Fitting a nanobody to a helical face of anthranilate phosphoribosyltransferase

How does a binder cover an oily surface when charged and polar groups are scattered through it? This site on anthranilate phosphoribosyltransferase from Betaproteobacteria is mostly helical, with methionine, phenylalanine and leucine lying among arginine, glutamate and amide side chains. Burying nonpolar surface is generally favorable, but a polar group stripped of water needs a new partner.

Target sequence: MNDKTVKDAFMEVVVNQLETGDPPETKATLERLMAAGHSNSEAMQLIAAVARNEMQAMLSMGRAFDNARYAKLLAKLPQLD

Starting nanobody: QVQLQESGGGLVQAGGSLRLSCAASGTNFSENIMGWYRQAPGKEREFVAAILPGGETFYADSVKGRFTISRDNAKNTVYLQMNSLKPEDTAVYYCAVILMVRLSDVRVAYWGQGTQVTVSS

This is the structural model for those sequences.
């Protein structure tokens, strides 16, 4: 286990969202960020940060995934709360 | 078969510390999200802490600043260092393997048998 082999679970979550179209806001957000000048890699990393923060909130508060909340956070990118 | 064996529980005075260990076998430990949950008498099992393969950690609000989760991939072991213990921390503590396929589907795949932590006032 080292830096070269470390898996980024949240990048995988974002890839899954894009592949499934669920939620649809993930692809829309990626396209918006790239249209605004972010690279694909940078936009993907911003979305992954939202996914990470949402998992933290779900675990720390014991709440279920809320698609509307997630969509609102994505709409604020590149601003992270 | 996946097996999770907790140890390190016991009786401790309020303000004290304990360190829990969980040895894992039958799984590719270094690729797993590992976690700790706890269940107090008469309550639902609740999340305490998790650690990702890359080392990032997550904590319940009630334990932030007092508990530290860590892992030793060479020993297939996850730890929970519990400091500044309070009577409300009294519970059976369970080691867990957490699956996260997507944000809408985060669940525990495997549970340990539990270790009792009792904090007296």
């Amino acid at each position: 286990m080292n830096d070269k082999t470390v898996k980024d679970a949240f990048m995988e979550v974002v890839v899954n969202q894009l592949e499934t179209g669920d939620p649809p806001e993930t692809k829309a957000t990626l396209e918006r960020l790239m249209a605004a000048g972010h690279s694909n890699s940078e936009a993907m990393q911003l979305i992954a940060a939202v996914a990470r923060n949402e998992m933290q909130a779900m675990l720390s508060m014991g709440r279920a995934f809320d698609n509307a909340r997630y969509a609102k956070l994505l709409a604020k990118l590149p601003q992270l709360d | 078969q996946v097996q999770l064996q907790e140890s390190g529980g016991g009786l401790v005075q309020a303000g004290g510390s304990l360190r829990l260990s969980c040895a894992a076998s039958g799984t590719n430990f270094s690729e797993n999200i590992m976690g700790w949950y706890r269940q107090a008498p008469g309550k639902e099992r609740e999340f305490v802490a998790a650690i990702l393969p890359g080392g990032e950690t997550f904590y319940a609000d009630s334990v932030k600043g007092r508990f530290t989760i860590s892992r030793d991939n060479a020993k297939n072991t996850v730890y929970l260092q519990m400091n500044s213990l309070k009577p409300e921390d009294t519970a059976v503590y369970y080691c867990a393997v957490i699956l996260m396929v997507r944000l809408s589907d985060v669940r525990v795949a495997y549970w340990g048998q539990g270790t009792q932590v009792t904090v007296s006032s």

All structures and binding effects here are computed, and it would take experiments to confirm them. Numbering runs sequentially along each chain and follows no antibody scheme. Target residues are always labeled as such, and all others belong to the binder.

At the start, CDR2 rests L52 and F58 on target F10, while E56 forms a salt bridge with target R52. In CDR3, M100 lies across target A9, F10, V13 and M55, and L103 sits among target A51, E54, F65 and Y70. Each design is made from the running best and compared with it.

Design 1 makes G54N+E56Y in CDR2, and predicted affinity increases. Y56 trades the salt bridge for a hydrogen bond to the same target R52, and also meets target T5, V6, A9 and F10. N54 rests on target A9, where glycine only grazed target V6. Broader burial plausibly repays the lost charge pair, although the pose shifts too and neither change is tested alone. Both carry forward.

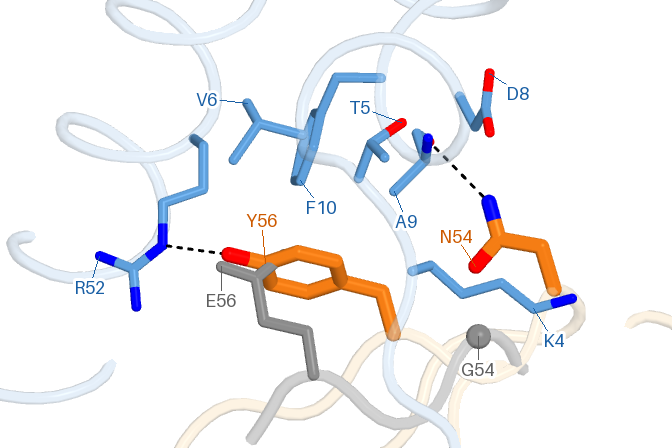
E56Y and G54N near target A9, F10 and R52, with old side chains gray, new ones orange and target residues blue. These views use one predicted model apiece and draw its polar contacts as dashes; the text goes by what most predictions agree on, which may be fewer bonds.

Design 2 makes F58L+M100G+V101P+V108P, and computed binding goes up sharply. In CDR2, the smaller L58 keeps target R52 and M55 but releases target F10, Q56 and L59. In CDR3, G100 gives up target M55, P101 brushes target V13 and M55, and P108 has no lasting contact. Meanwhile I98 reaches target L59, and V106 reaches target M55 and L59. Less bulk and a stiffer loop may let CDR3 settle more closely. All four changes enter the running best.

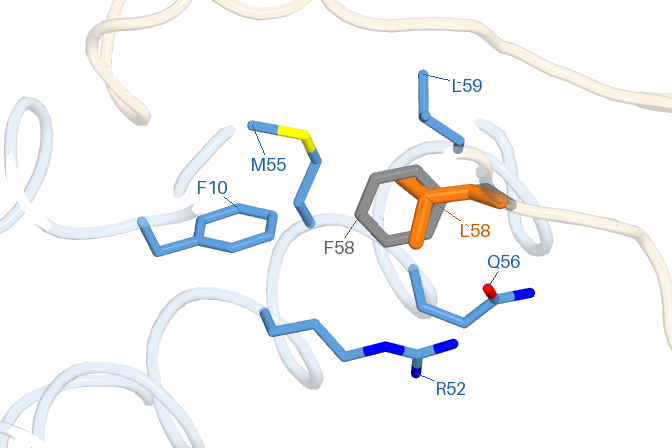
F58L beside target F10, R52, M55, Q56 and L59.

Design 3, Y56R+L58F+P101F+V106P, is a far poorer predicted binder. The complex cannot be modelled reliably, so its contacts are unknown. Arginine would bring a positive charge toward target R52, and proline could distort the stretch covering target M55, M58 and L59. Design 2 remains the running best.

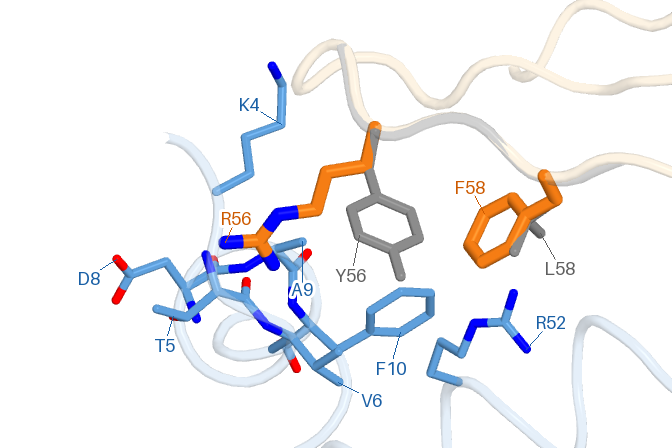
Y56R and L58F laid onto the earlier pose, near target V6, F10 and R52.

With N54H+G55E+R102T+L103H, design 4 sees predicted affinity decrease greatly, and no dependable pose emerges. In the running best, N54 hydrogen bonds to the backbone of target A9, R102 bonds to target N16, and L103 lies against target A51, M55, F65 and Y70. Disturbing any of these could be responsible, and the changes are dropped.

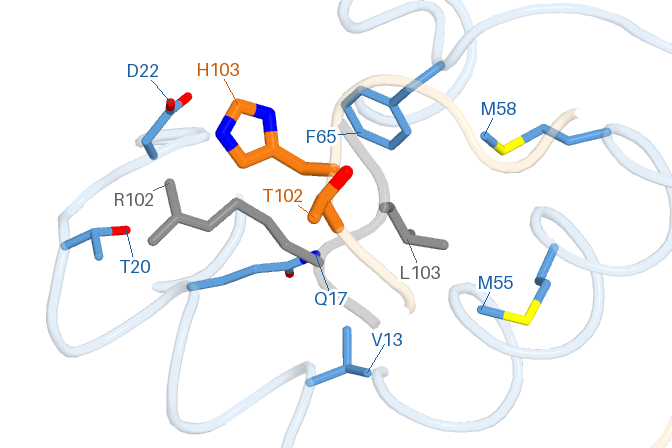
L103H and R102T with target V13, Q17, M55, M58 and F65.

Design 5 introduces G55W+P101Y, which is expected to hurt. Position 55 goes from no lasting contact to skimming target M1 and N2, and Y101 only grazes target N16. V106, however, loses target M55, M58 and L59. The large rings seem to bury little while unsettling CDR3, and neither is kept.

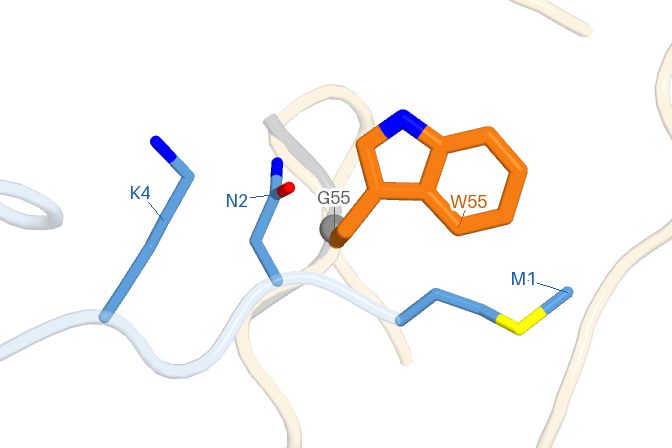
G55W near target M1, N2 and K4.

Design 6 makes P53S+V106L, and computed binding goes up. L106 meets the same target M55, M58 and L59 as valine did, and its extra carbon may fill that nonpolar patch better. Neither residue at 53 makes steady contact, though serine could relax CDR2. Elsewhere, L52 gains target M55, P101 settles onto target V13, and L103 regains target E54. This becomes the running best.

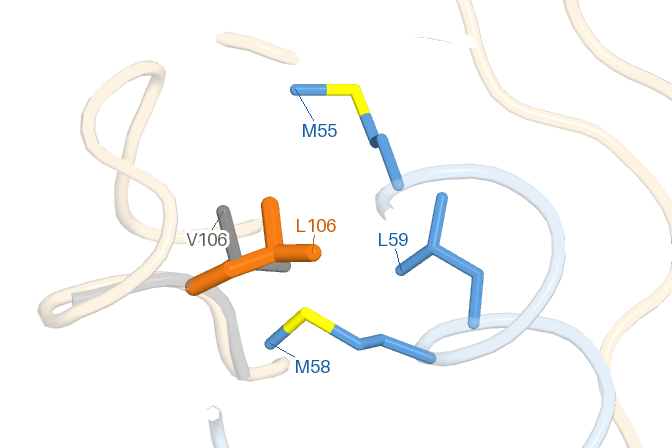
V106L against target M55, M58 and L59.

In design 7, Y56E+L106V is predicted to be damaging. E56 restores the salt bridge to target R52 and still touches target F10, but leaves target V6 and A9, and N54 loses its backbone hydrogen bond. V106 keeps the same partners as leucine. Together with design 1, this suggests that the ring's coverage is worth more here than a charge pair. Design 6 stands.

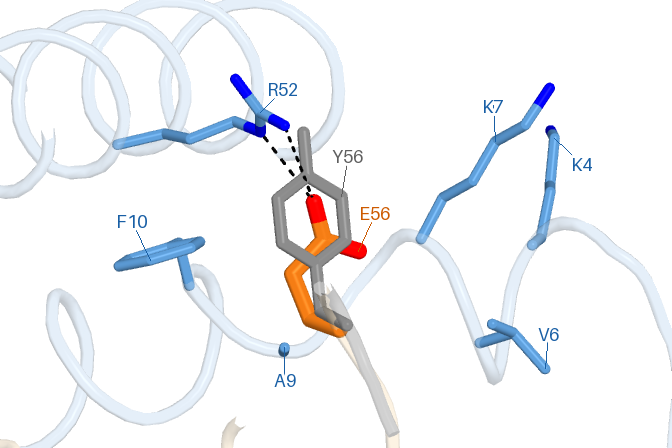
Y56E among target V6, A9, F10 and R52.

Design 8 combines G55D+Y56W+I98K+L103W, and computed binding falls steeply, with no trustworthy placement on the target. Lysine puts a charge where I98 touched target L59, and tryptophan may be too large for the well-surrounded positions 56 and 103. None of these changes is retained.

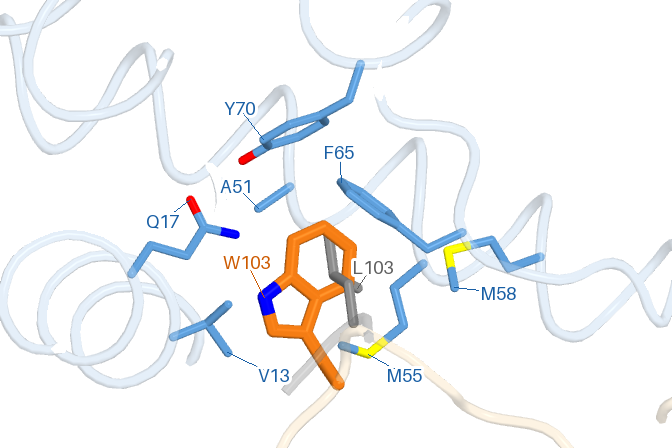
L103W with target A51, M55, M58, F65 and Y70.

A50Y+Y56L+L58Y+L106W makes design 9 a much poorer predicted binder, and it is set aside without a reliable pose. Three side chains near target M55 or L59 grow into large aromatics, so crowding is a reasonable guess. Leucine at 56 also cannot supply the hydrogen bond to target R52.

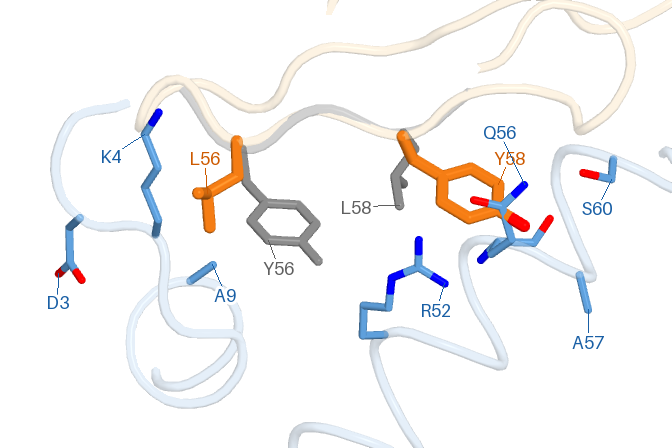
Y56L and L58Y superimposed on the earlier pose, near target A9, R52 and Q56.

Design 10 carries L52S+L103Y, which is expected to hurt severely. Its binding geometry is unresolved. Serine removes most of the hydrocarbon that covered target F10 and M55, while tyrosine asks the hollow around L103 to accept a longer, rigid group with a polar tip. Both leucines stay.

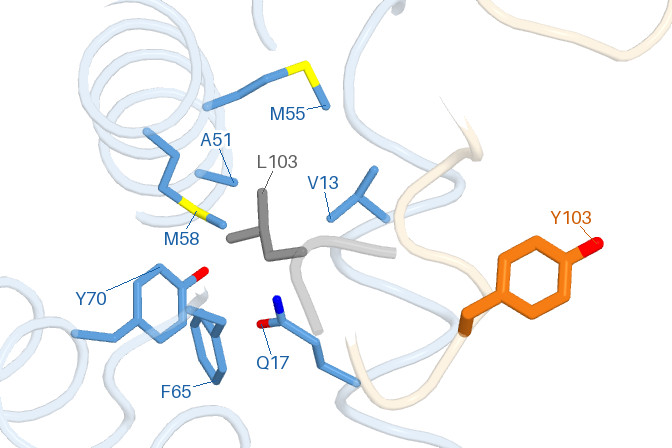
L103Y laid onto the earlier pose, among target M55, M58, F65 and Y70.

For design 11, I51M+Y56F+Y59W+P101N, predicted affinity decreases sharply. Position 51 still makes no steady contact, and W59 preserves the backbone hydrogen bond to target Q56. F56 keeps the ring contacts and adds target K4, but has no hydroxyl for target R52. N101 leaves target V13, and R102 loses its bond to target N16. These losses may add up, so the hydroxyl alone cannot be blamed. The running best is unchanged.

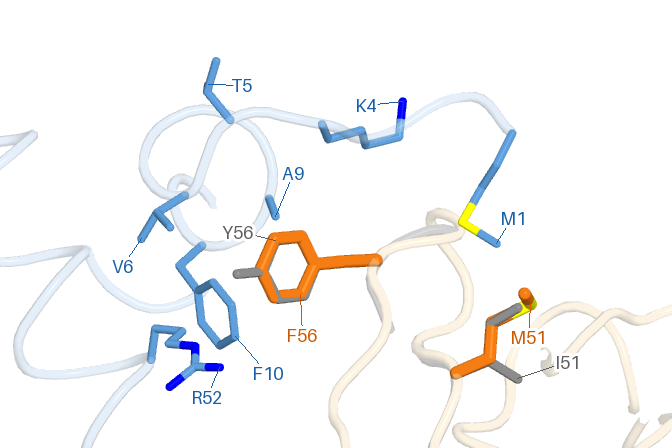
Y56F and I51M with target K4, V6, A9, F10 and R52.

Design 12 makes N54L+Y56D, and computed binding goes down. L54 rests on target D8, while D56 takes over the hydrogen bond to the backbone of target A9 and touches target F10. Aspartate lacks tyrosine's contacts with target V6 and R52, and sits close to the like charge of target D8, probably a further cost. The pair is discarded.

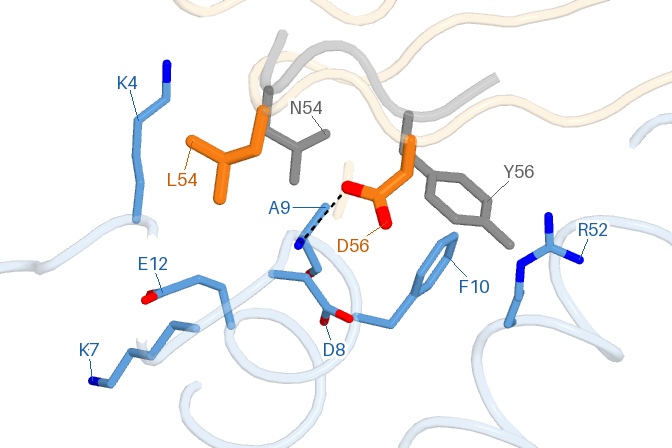
Y56D and N54L near target D8, A9, F10 and R52.

In design 13, G55T+S104Y is predicted to be highly damaging. Neither new side chain holds a contact, whereas S104 at least grazed target F65. The pose shifts, N54 and R102 lose their hydrogen bonds, and Y56 leaves target A9. The effect looks indirect, perhaps because glycine permits a turn that threonine resists. Design 6 remains the running best.

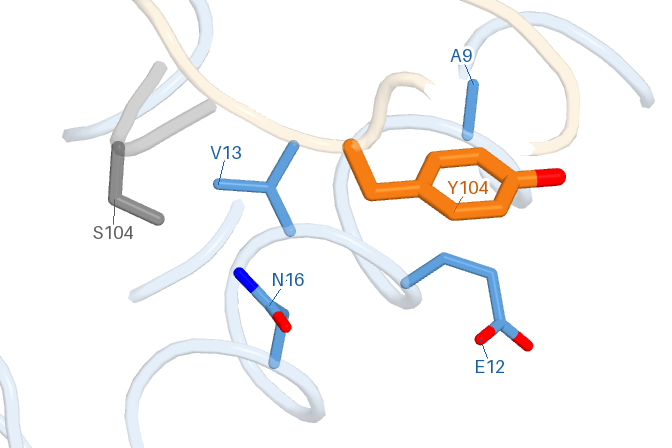
S104Y with the old binder laid onto the new pose, showing target A9, E12, V13 and N16.

Design 14, L52W+L106V, is a far poorer predicted binder. W52 adds target A9 to target F10 and M55, but V106 falls short of target L59, P101 leaves target V13, and the N54 and R102 hydrogen bonds disappear. Valine served at 106 in earlier running bests, which points tentatively to tryptophan wedging the surfaces apart. Neither change is kept.

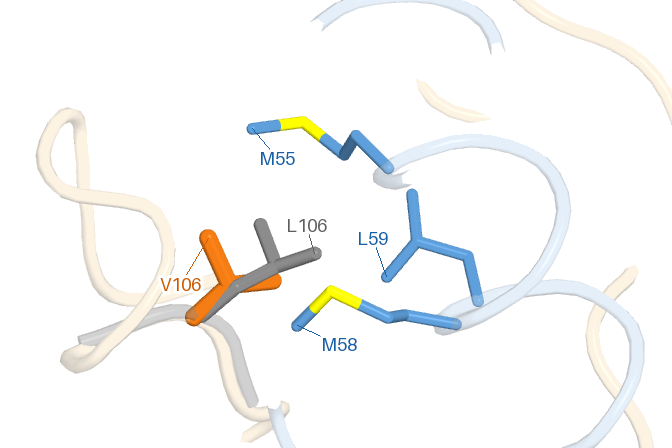
L106V beside target M55, M58 and L59.

Design 15 makes L52F+N54A+Y56D+L106I, and predicted affinity drops greatly. F52 gains target A9, and I106 retains leucine's partners. D56 bonds to the backbone of target A9 in place of N54 but abandons target V6 and R52. P101 also loses target V13, and L103 loses target E54 and M58, suggesting that the fit loosens well beyond CDR2. The set is dropped.

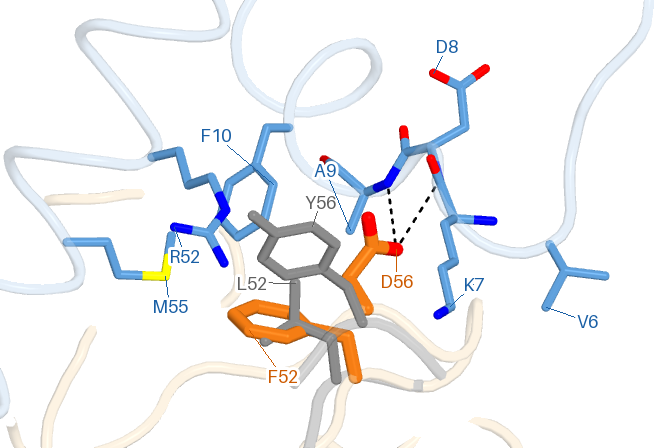
Y56D and L52F among target K7, A9, F10, R52 and M55.

L58D+P101N, in design 16, is expected to hurt badly, and it yields no credible pose. Both changes put polar groups where hydrocarbon met the target, L58 on target R52 and M55 and P101 on target V13. Aspartate might pair with the arginine, but burying it beside methionine probably costs more. The running best holds.

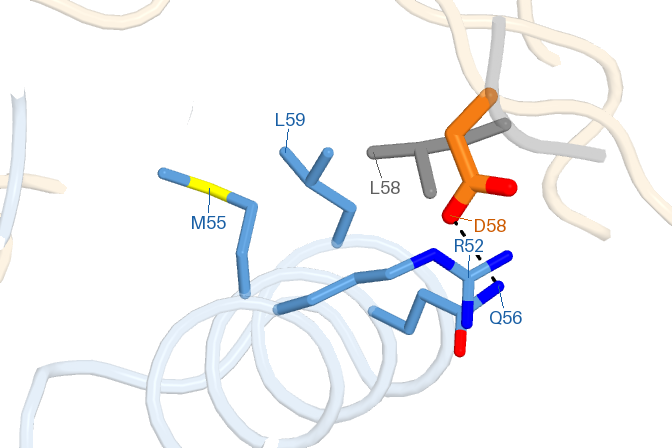
L58D with target R52, M55, Q56 and L59.

Design 17 makes L52I+L103R, and computed binding goes far down, leaving the pose uncertain. Arginine would bring charge into the largely nonpolar surroundings of L103, and isoleucine's branching near the backbone could alter the fit against target F10 and M55. Neither carries forward.

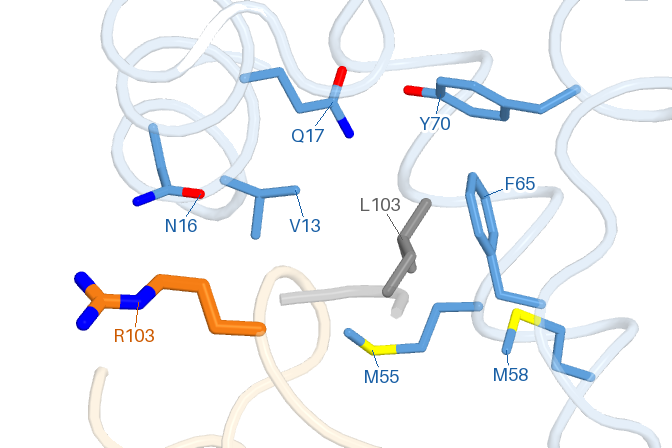
L103R overlaid on the earlier pose, near target M55, M58, F65 and Y70.

Design 18, L52V+N54D, is a much poorer predicted binder. D54 touches target K7 and A9 and hydrogen bonds to the backbone of target D8 and A9. Yet the shorter V52 loses target M55, Y56 loses target A9 and its bond to target R52, and P101 leaves target V13. The added backbone bonding apparently cannot repay these losses, and the pair is not kept.

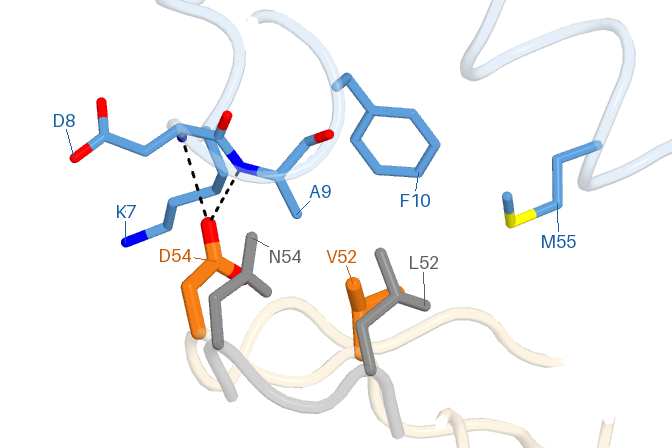
N54D and L52V near target K7, D8, A9, F10 and M55.

The overall best is design 6, which carries P53S+G54N+E56Y+F58L+M100G+V101P+V106L+V108P relative to the start. It is a far better predicted binder than the starting nanobody, and its interface is modelled with confidence.

Final sequence: QVQLQESGGGLVQAGGSLRLSCAASGTNFSENIMGWYRQAPGKEREFVAAILSNGYTLYADSVKGRFTISRDNAKNTVYLQMNSLKPEDTAVYYCAVILGPRLSDLRPAYWGQGTQVTVSS

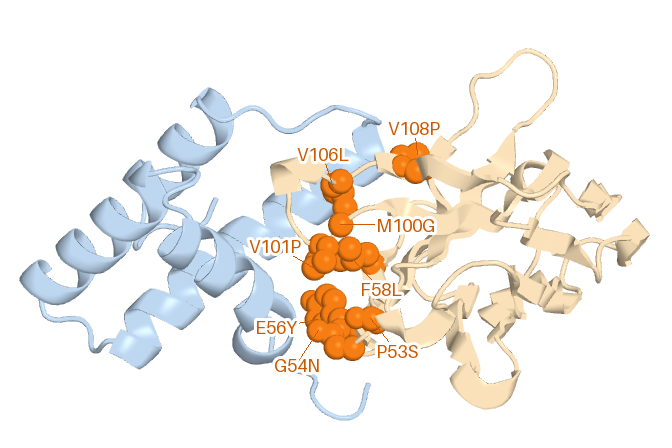
The whole final complex, with the target pale blue, the binder pale orange and side chains that differ from the start as orange spheres.

The predictions favor medium-sized aliphatic side chains around target M55. L52 spans target F10 and M55, L58 covers target R52 and M55, and L106 lies on target M55, M58 and L59. L103 nestles among target A51, E54, M55, M58, F65 and Y70, while I98 and framework F47 help cover target L59. Every design that replaces L52 or L103 is predicted to bind far worse, though always with other changes present.

Around this core, the predictions favor side chains that keep the target's polar groups partnered. Tyrosine at 56 covers target V6, A9 and F10 while bonding to target R52. Asparagine at 54 bonds to the backbone of target A9, arginine at 102 to target N16, and the backbone of Y59 to target Q56. Glycine at 55 and 100 and proline at 101, which rests on target V13, may support the loop shapes that bring these contacts together.

Since no change is tested alone, the cautions are inferences. The predictions argue against large rings or charges in the leucine core, against acids at 54 and 56, and against adding bulk at the rim just because there seems to be room. A new contact here has to be weighed against those it displaces elsewhere in the interface.